# Fitting an antibody to a bacterial BON domain

The surface this antibody covers on its target, a bacterial BON domain-containing protein, spans helices, strands and loops. An exposed phenylalanine sits among polar and charged side chains, many of them lysines and arginines.

Target sequence: MDQKENQTDLKITQQIRQSVMADGSLSFTAKNVKIITAGGKVTLRGPVKTDAERSAIEAAARKVAGVSQVDNQIEVKK

Starting antibody Fv: VH: QVQLKQSGPGLVQPSQSLSITCTVSGFSLRKHQMHWVRQSPGKGLEWLGVIDNKGDTEYNTPFTSRLSINKDNSKSQVFFKMNSLQSNDTAIYYCARSDNGGDIGLDYWGQGTLVTVSA VL: DILLTQSPVILSVSPGERVSFSCRASQSLEDDLHWYQQRTNGSPRLLIKYSSDLVDGIPSRFSGSGSGTDFTLSINSVESEDIADYYCQQIYEVPFTFGAGTKLELK

Modelled complex:
Amino acid sequence: MDQKENQTDLKITQQIRQSVMADGSLSFTAKNVKIITAGGKVTLRGPVKTDAERSAIEAAARKVAGVSQVDNQIEVKK
Amino acid sequence: QVQLKQSGPGLVQPSQSLSITCTVSGFSLRKHQMHWVRQSPGKGLEWLGVIDNKGDTEYNTPFTSRLSINKDNSKSQVFFKMNSLQSNDTAIYYCARSDNGGDIGLDYWGQGTLVTVSA
Amino acid sequence: DILLTQSPVILSVSPGERVSFSCRASQSLEDDLHWYQQRTNGSPRLLIKYSSDLVDGIPSRFSGSGSGTDFTLSINSVESEDIADYYCQQIYEVPFTFGAGTKLELK
């Protein structure tokens, strides 16, 4: 799917990804979740190992300026 | 221009250790993840593990007890060490680069190191 | 571990023909599947990311499609330089497994 992003959405995605990649408490799997920003709405997808990781990634997304909504589609797989 | 150049021995005796150095240029190990993949006739392409920008590692489960990946950012080198080699570890071993953010696309690969484990 | 089944094992085509490569996953990957080319004596070369995103520098005759469990790589007009083995890789979860490959050869 061709997803058109503006510069603000690209900056939001990059800031979230940088925050997630810097978090030493996250497993490698959690660091590689997909982050999609469109119009300030952030969609998070992919597997993580624990509910704590799912929550930490959502929290990281919500802290970034310009984020109006977080749609957390992350799946916890034991 | 991005380059990954591999070293290491070609012939290894059973039960010995394998060490390969991947020396990179044209990018920073502080900004990229480095993966190791091997290729053998019996198992094809097999992902072995990764070291991320901060030095955190993840290994494919069968290798966790005998595989160690390390790096030196200032020397632009990634080090692969695997212990207790057996004949089924005969393969071409590759280092490969991916982006630091959620994209495991292995966009640049080393030339490969053929490792033969003799009887 | 996620199993990727590539078919057929060998594709034999004439130059200029359209060819398609199949990769089927043992569980949904969404679009987390990449395609690689490997020429004889070469290292793998990344062609397609996320099922359909053509990598910069890859000829436009290559394309990818699919999601979930069924994925296709296509070459719309095969050239002699395309003779190679083709592999899919899932990046949905660790370990990032590969398919066994499909060999493309000329008739």

All structures and changes in binding described here are computed by a model that judges predicted interfaces, and none is measured. Antibody residues carry VH or VL, and residues without a chain label belong to the target. Numbering runs sequentially along each chain.

At the start, VH Gln33, VH Val50, VL Phe96 and their neighbours surround Phe28, while acidic side chains pair with Lys31, Lys34, Arg45, Lys49 and Lys77. Each round modifies the current lead, the best design so far, and is compared with it.

## CDR-L1 and the target's strands

What happens when VL Asp32, which has no steady target contact, changes to Phe? Predicted affinity rises sharply, and this design becomes the current lead. The ring lies against Asn32, Lys34, Arg45, Gly46 and Pro47. The antibody shifts, giving up salt bridges to Lys49 and Lys77, while VL Tyr50 gains a hydrogen bond to the Asn32 backbone. Covering the proline and the hydrocarbon stems of the basic residues probably outweighs the lost ion pairs.

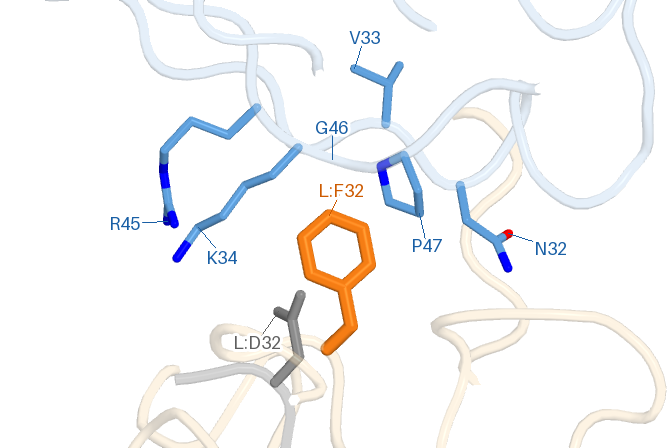
VL Asp32 to Phe, with the old side chain gray, the new one orange, and target residues including Asn32, Lys34, Arg45 and Pro47 blue. Throughout, dashed lines are the polar contacts of just the one model drawn; the description keeps to bonds found in a majority of the models.

How does the design respond to VH Asn100 to Tyr, VH Asp103 to Gln and VL Phe32 to Ser? The asparagine grazes Arg17, the aspartate has no regular partner, and the phenylalanine covers the patch around Arg45. The variant scores far below the current lead. VH Tyr100 hydrogen-bonds to Gln18, but VL Ser32 holds nothing steadily. Losing the ring is the likeliest cause, though it is not tested alone.

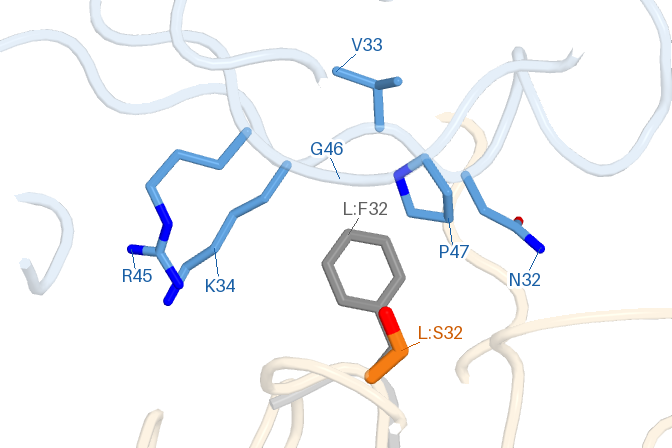
VL Phe32 to Ser beside Asn32, Lys34, Arg45 and Pro47.

What comes of VH Val50 to Met, VH Thr57 to Met and VL Glu30 to Lys? The valine rests on Phe28, the threonine brushes it, and the glutamate sits near the similarly charged Glu75. By the model, this design is much less likely to bind. VL Lys30 pairs with Glu75 and VH Met50 still meets Phe28, but VL Ile91 no longer presses on Asn32. Methionine may crowd the Phe28 pocket, or nearby Arg45 may repel the lysine.

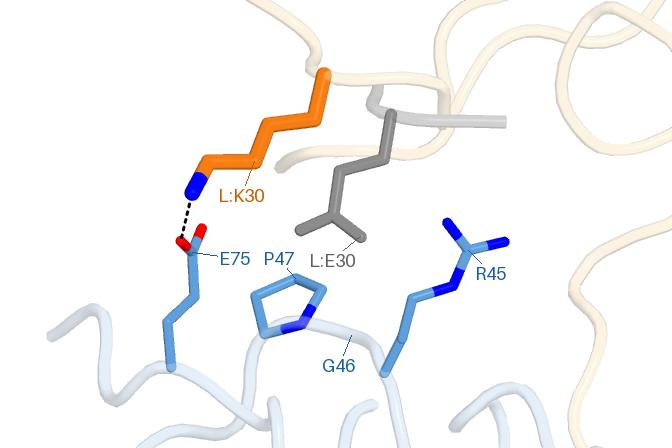
VL Glu30 to Lys near Arg45, Pro47 and Glu75.

## CDR-H3 and CDR-L2, around Arg17 and Lys34

What follows from VH Asn100 to Tyr, VH Gly102 to Tyr and VH Asp103 to Ile? Of these, only the asparagine reaches the target, lightly, at Arg17. Predicted affinity falls. VH Tyr100 meets Gln18 and Met21, while VH Tyr102 covers Gln3, Leu10 and Thr13 and bonds to Arg17 through its backbone. These added contacts do not explain the decline.

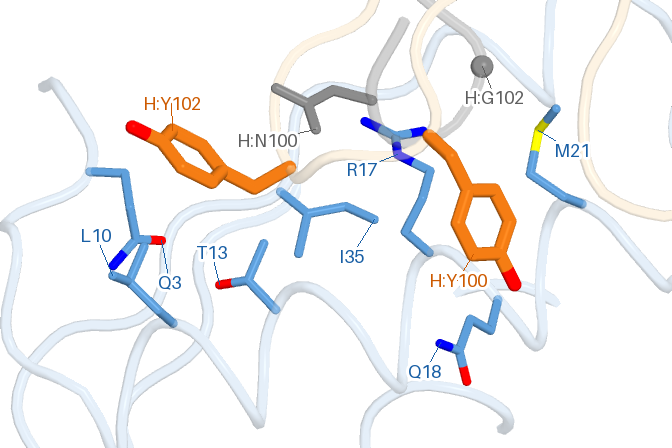
VH Gly102 to Tyr and VH Asn100 to Tyr near Leu10, Thr13, Arg17, Gln18 and Met21, with the old binder laid onto the new pose.

How do VH Val50 to Tyr, VH Asn100 to Asp and VL Tyr50 to Ile fare together? The valine contacts Phe28 and the asparagine skims Arg17, while the tyrosine leans on Lys34 and bonds to the Asn32 backbone. The variant is predicted to bind far worse. The model cannot place it reliably on the target, so there are no contacts from which to infer a cause.

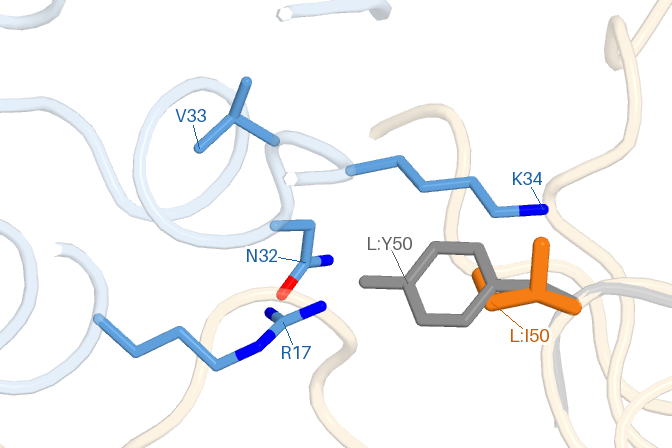
VL Tyr50 to Ile, laid onto the earlier pose beside Arg17, Asn32, Val33 and Lys34.

What about VL Tyr50 to Leu alone, replacing that same partner of Asn32 and Lys34? Predicted affinity falls steeply. Leucine still touches Lys34 but has no hydroxyl to offer the Asn32 backbone, and contacts from VH to Met21 and Ala22 also disappear. The tyrosine probably helps set the seating of the whole antibody.

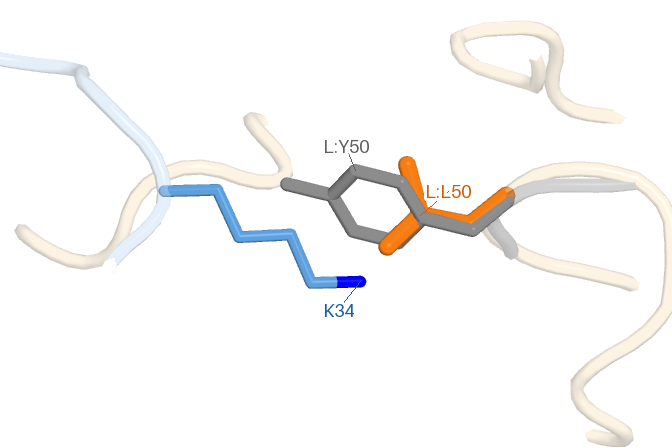
VL Tyr50 to Leu beside Lys34, with the old binder laid onto the new pose.

## Around Pro47 and Asn32

What is the effect of VH Asp52 to Leu, VH Gly102 to Asp and VL Tyr92 to Arg? The aspartate touches Phe28 and pairs with Lys31, the glycine has no steady partner, and the tyrosine rests on Pro47. The result scores below the current lead. VH Leu52 loses the salt bridge, and VH Asp102 bonds to Arg17 through its backbone. VL Arg92 pairs with Glu75 but approaches the positive Lys77. The lost bridge and this repulsion may both contribute.

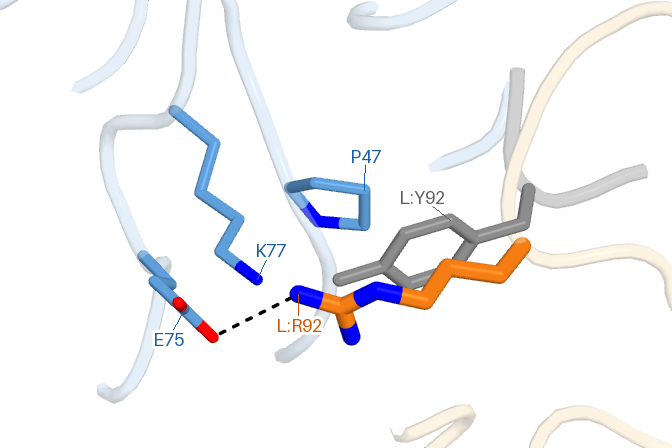
VL Tyr92 to Arg among Pro47, Glu75 and Lys77.

How does VH Ile104 to Met turn out, at a position lying against Asn32? The model finds it less likely to bind. Methionine reaches both Phe28 and Asn32, but VL Tyr50 and VL Ile91 lose contacts with Asn32, and VL Phe32 leaves Pro47. The compact, branched isoleucine may let those neighbours settle better.

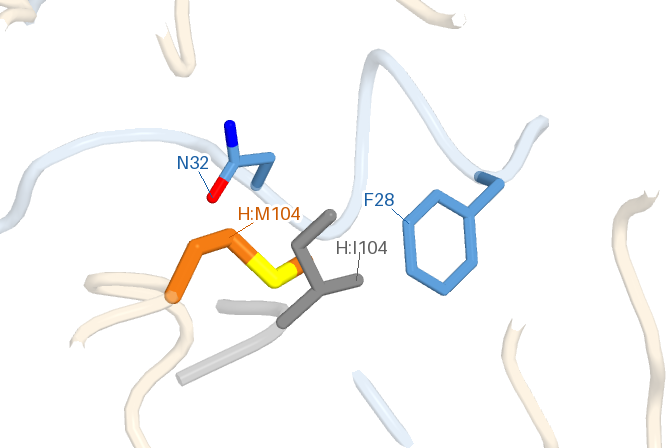
VH Ile104 to Met beside Phe28 and Asn32.

And VL Tyr92 to Glu, replacing the ring on Pro47? This design is predicted to bind worse. Glutamate keeps a Pro47 contact, pairs with Lys77 and bonds to Thr29 through its backbone. Aromatic rings stack well on proline, which may be worth more here than an exposed salt bridge.

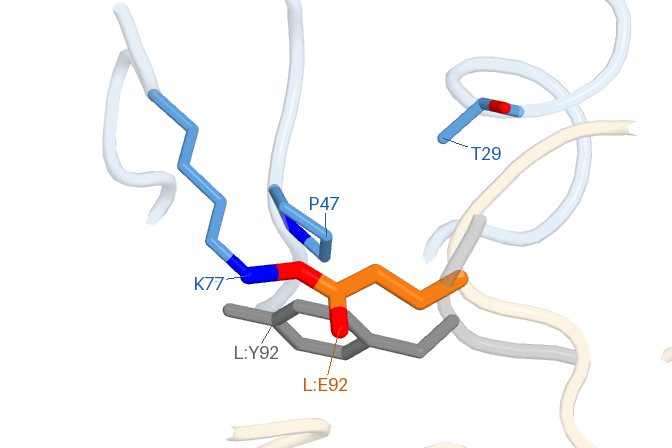
VL Tyr92 to Glu with Thr29, Pro47 and Lys77.

What do VL Asp31 to Asn and VL Tyr50 to Gly do? The aspartate pairs with Lys34 and Arg45, and the tyrosine engages Asn32 and Lys34. The variant scores far below the current lead. Neither new residue keeps a stable contact, the pose moves, and VL Ile91 releases Asn32. The tyrosine's loss could suffice, judging by the leucine variant, though removing the charge may add to it.

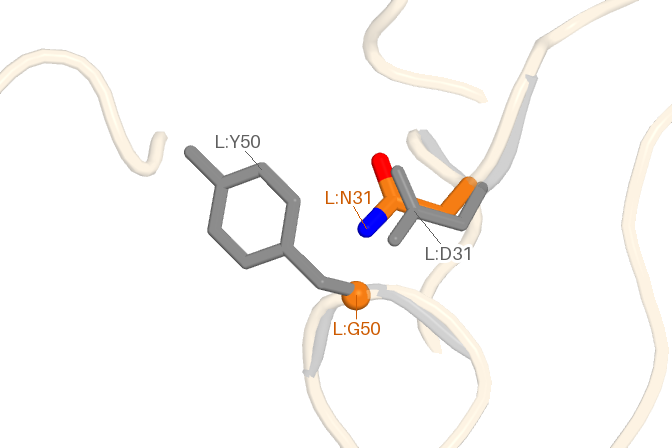
VL Tyr50 to Gly and VL Asp31 to Asn, with the old binder laid onto the new pose and no target residue near enough to draw.

## The Phe28 pocket and the neighbouring helix

Where do VH Asn53 to Tyr, VH Glu58 to Tyr and VL Val94 to Ser take the design? The asparagine brushes Met21 and Ala22, the glutamate lies on Phe28, and the valine grazes Phe28 and Thr29. Predicted affinity is essentially unchanged, so the current lead stays. VH Tyr53 settles on Met21 and VH Tyr58 on Phe28, while VH Asp52 loses its hold on Phe28 and Lys31. Gains and losses may cancel.

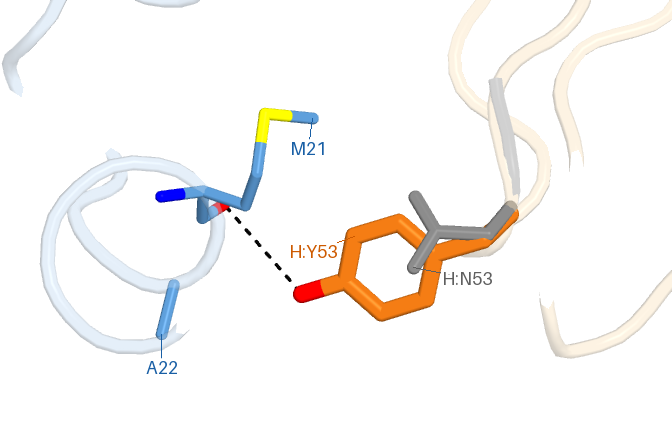
VH Asn53 to Tyr near Met21 and Ala22, with the old binder laid onto the new pose.

What results from VH Glu58 to Asp and VH Gly102 to Val? The glutamate contacts Phe28, while the glycine holds nothing consistently. The design is predicted to bind better and becomes the current lead. VH Asp58 stays on Phe28, and VH Val102 fits against Gln3, Leu10 and Thr13, its backbone bonding to Arg17. VH Asp103 now pairs with Lys34, which VL Asp31 releases. The valine's nonpolar packing is a plausible reason, but neither substitution is tested separately.

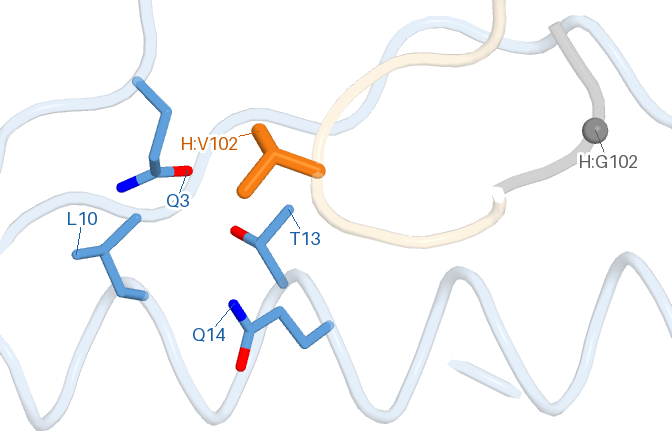
VH Gly102 to Val beside Gln3, Leu10, Thr13 and Gln14, with the old binder laid onto the new pose.

How do VL Glu93 to Leu and VL Phe96 to Tyr compare with that design? The glutamate only skims Thr29, and the phenylalanine lies against Phe28. Predicted affinity falls. VL Leu93 reaches Pro47, while VL Tyr96 trades ring packing for hydrogen bonds to Asn32 and the Phe28 backbone. Those bonds may not repay the cost of taking a hydroxyl out of water.

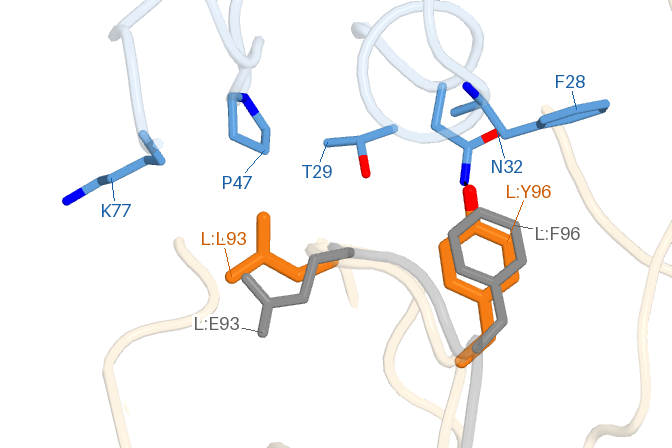
VL Phe96 to Tyr and VL Glu93 to Leu with Phe28, Thr29, Asn32 and Pro47.

## Acidic residues of CDR-H2 and CDR-L2

What happens with VH Asp56 to Ile, VH Ser98 to Glu and VL Asp53 to Thr? VH Asp56 brushes Gly24 and Phe28, and the serine grazes Met21. VL Asp53 pairs with Lys34 but also presses against the negative Asp2. This variant scores above the current lead and replaces it. VH Ile56 rests on Gly24, VH Glu98 makes only glancing contacts, and VL Thr53 just reaches Asp2. Relief of charge repulsion and the added packing could both help.

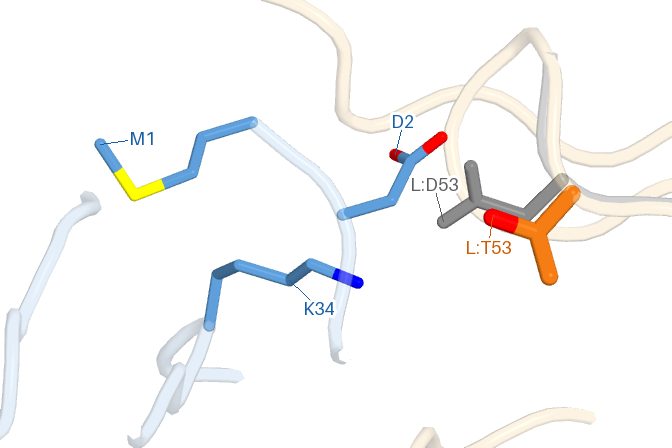
VL Asp53 to Thr near Met1, Asp2 and Lys34.

What does VH Asp52 to Leu do alone, where the aspartate touches Phe28 and pairs with Lys31? By the model, the antibody becomes far less likely to bind, and the substitution is dropped. Leucine touches both residues but cannot form the salt bridge. Although VH His35 and VH Trp47 now reach Phe28, VH Asp58 leaves it and VH Ile56 leaves Gly24. An earlier round lost the bridge with little net effect, so this rearrangement probably matters alongside the charge.

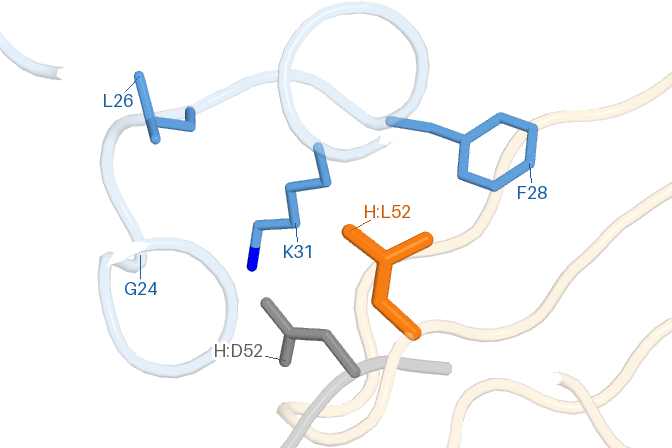
VH Asp52 to Leu among Gly24, Leu26, Phe28 and Lys31.

## The whole interface

The best design is predicted to bind far better than the start. It carries VL Asp32 to Phe, VL Asp53 to Thr, VH Asp56 to Ile, VH Glu58 to Asp, VH Ser98 to Glu and VH Gly102 to Val.

Its sequence: VH: QVQLKQSGPGLVQPSQSLSITCTVSGFSLRKHQMHWVRQSPGKGLEWLGVIDNKGITDYNTPFTSRLSINKDNSKSQVFFKMNSLQSNDTAIYYCAREDNGVDIGLDYWGQGTLVTVSA VL: DILLTQSPVILSVSPGERVSFSCRASQSLEDFLHWYQQRTNGSPRLLIKYSSTLVDGIPSRFSGSGSGTDFTLSINSVESEDIADYYCQQIYEVPFTFGAGTKLELK

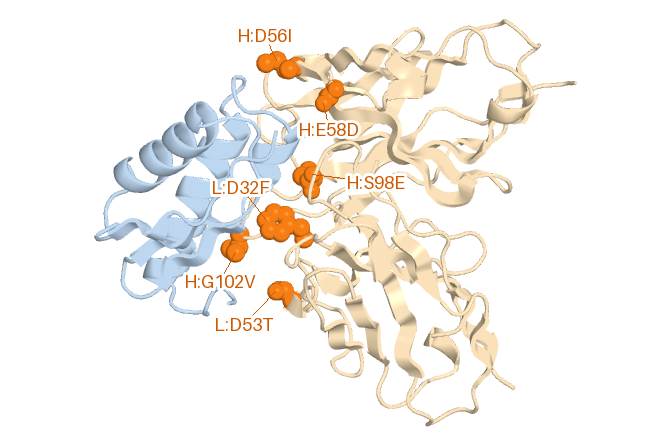
The final complex, with the target pale blue, the antibody pale orange and the substituted side chains as orange spheres.

The predictions most clearly favor three aromatic residues: VL Phe32 across the patch from Lys34 to Pro47, VL Tyr50 bonding to the Asn32 backbone, and VL Tyr92 on Pro47. Single substitutions also support the small, acidic VH Asp52 beside Lys31 and the branched VH Ile104 against Asn32.

With less certainty, because the evidence comes from combined substitutions, they favor nonpolar VH Val50 and VL Phe96 around Phe28, modest hydrophobic side chains at VH 56 and VH 102, acids at VL 30 and VL 31 facing Arg45, and a neutral residue at VL 53 near Asp2. They argue against trading the key rings for smaller or charged side chains, and against making VH 52 hydrophobic. On this target, an extra salt bridge or hydrogen bond often fails to raise predicted affinity when it comes at the expense of existing packing.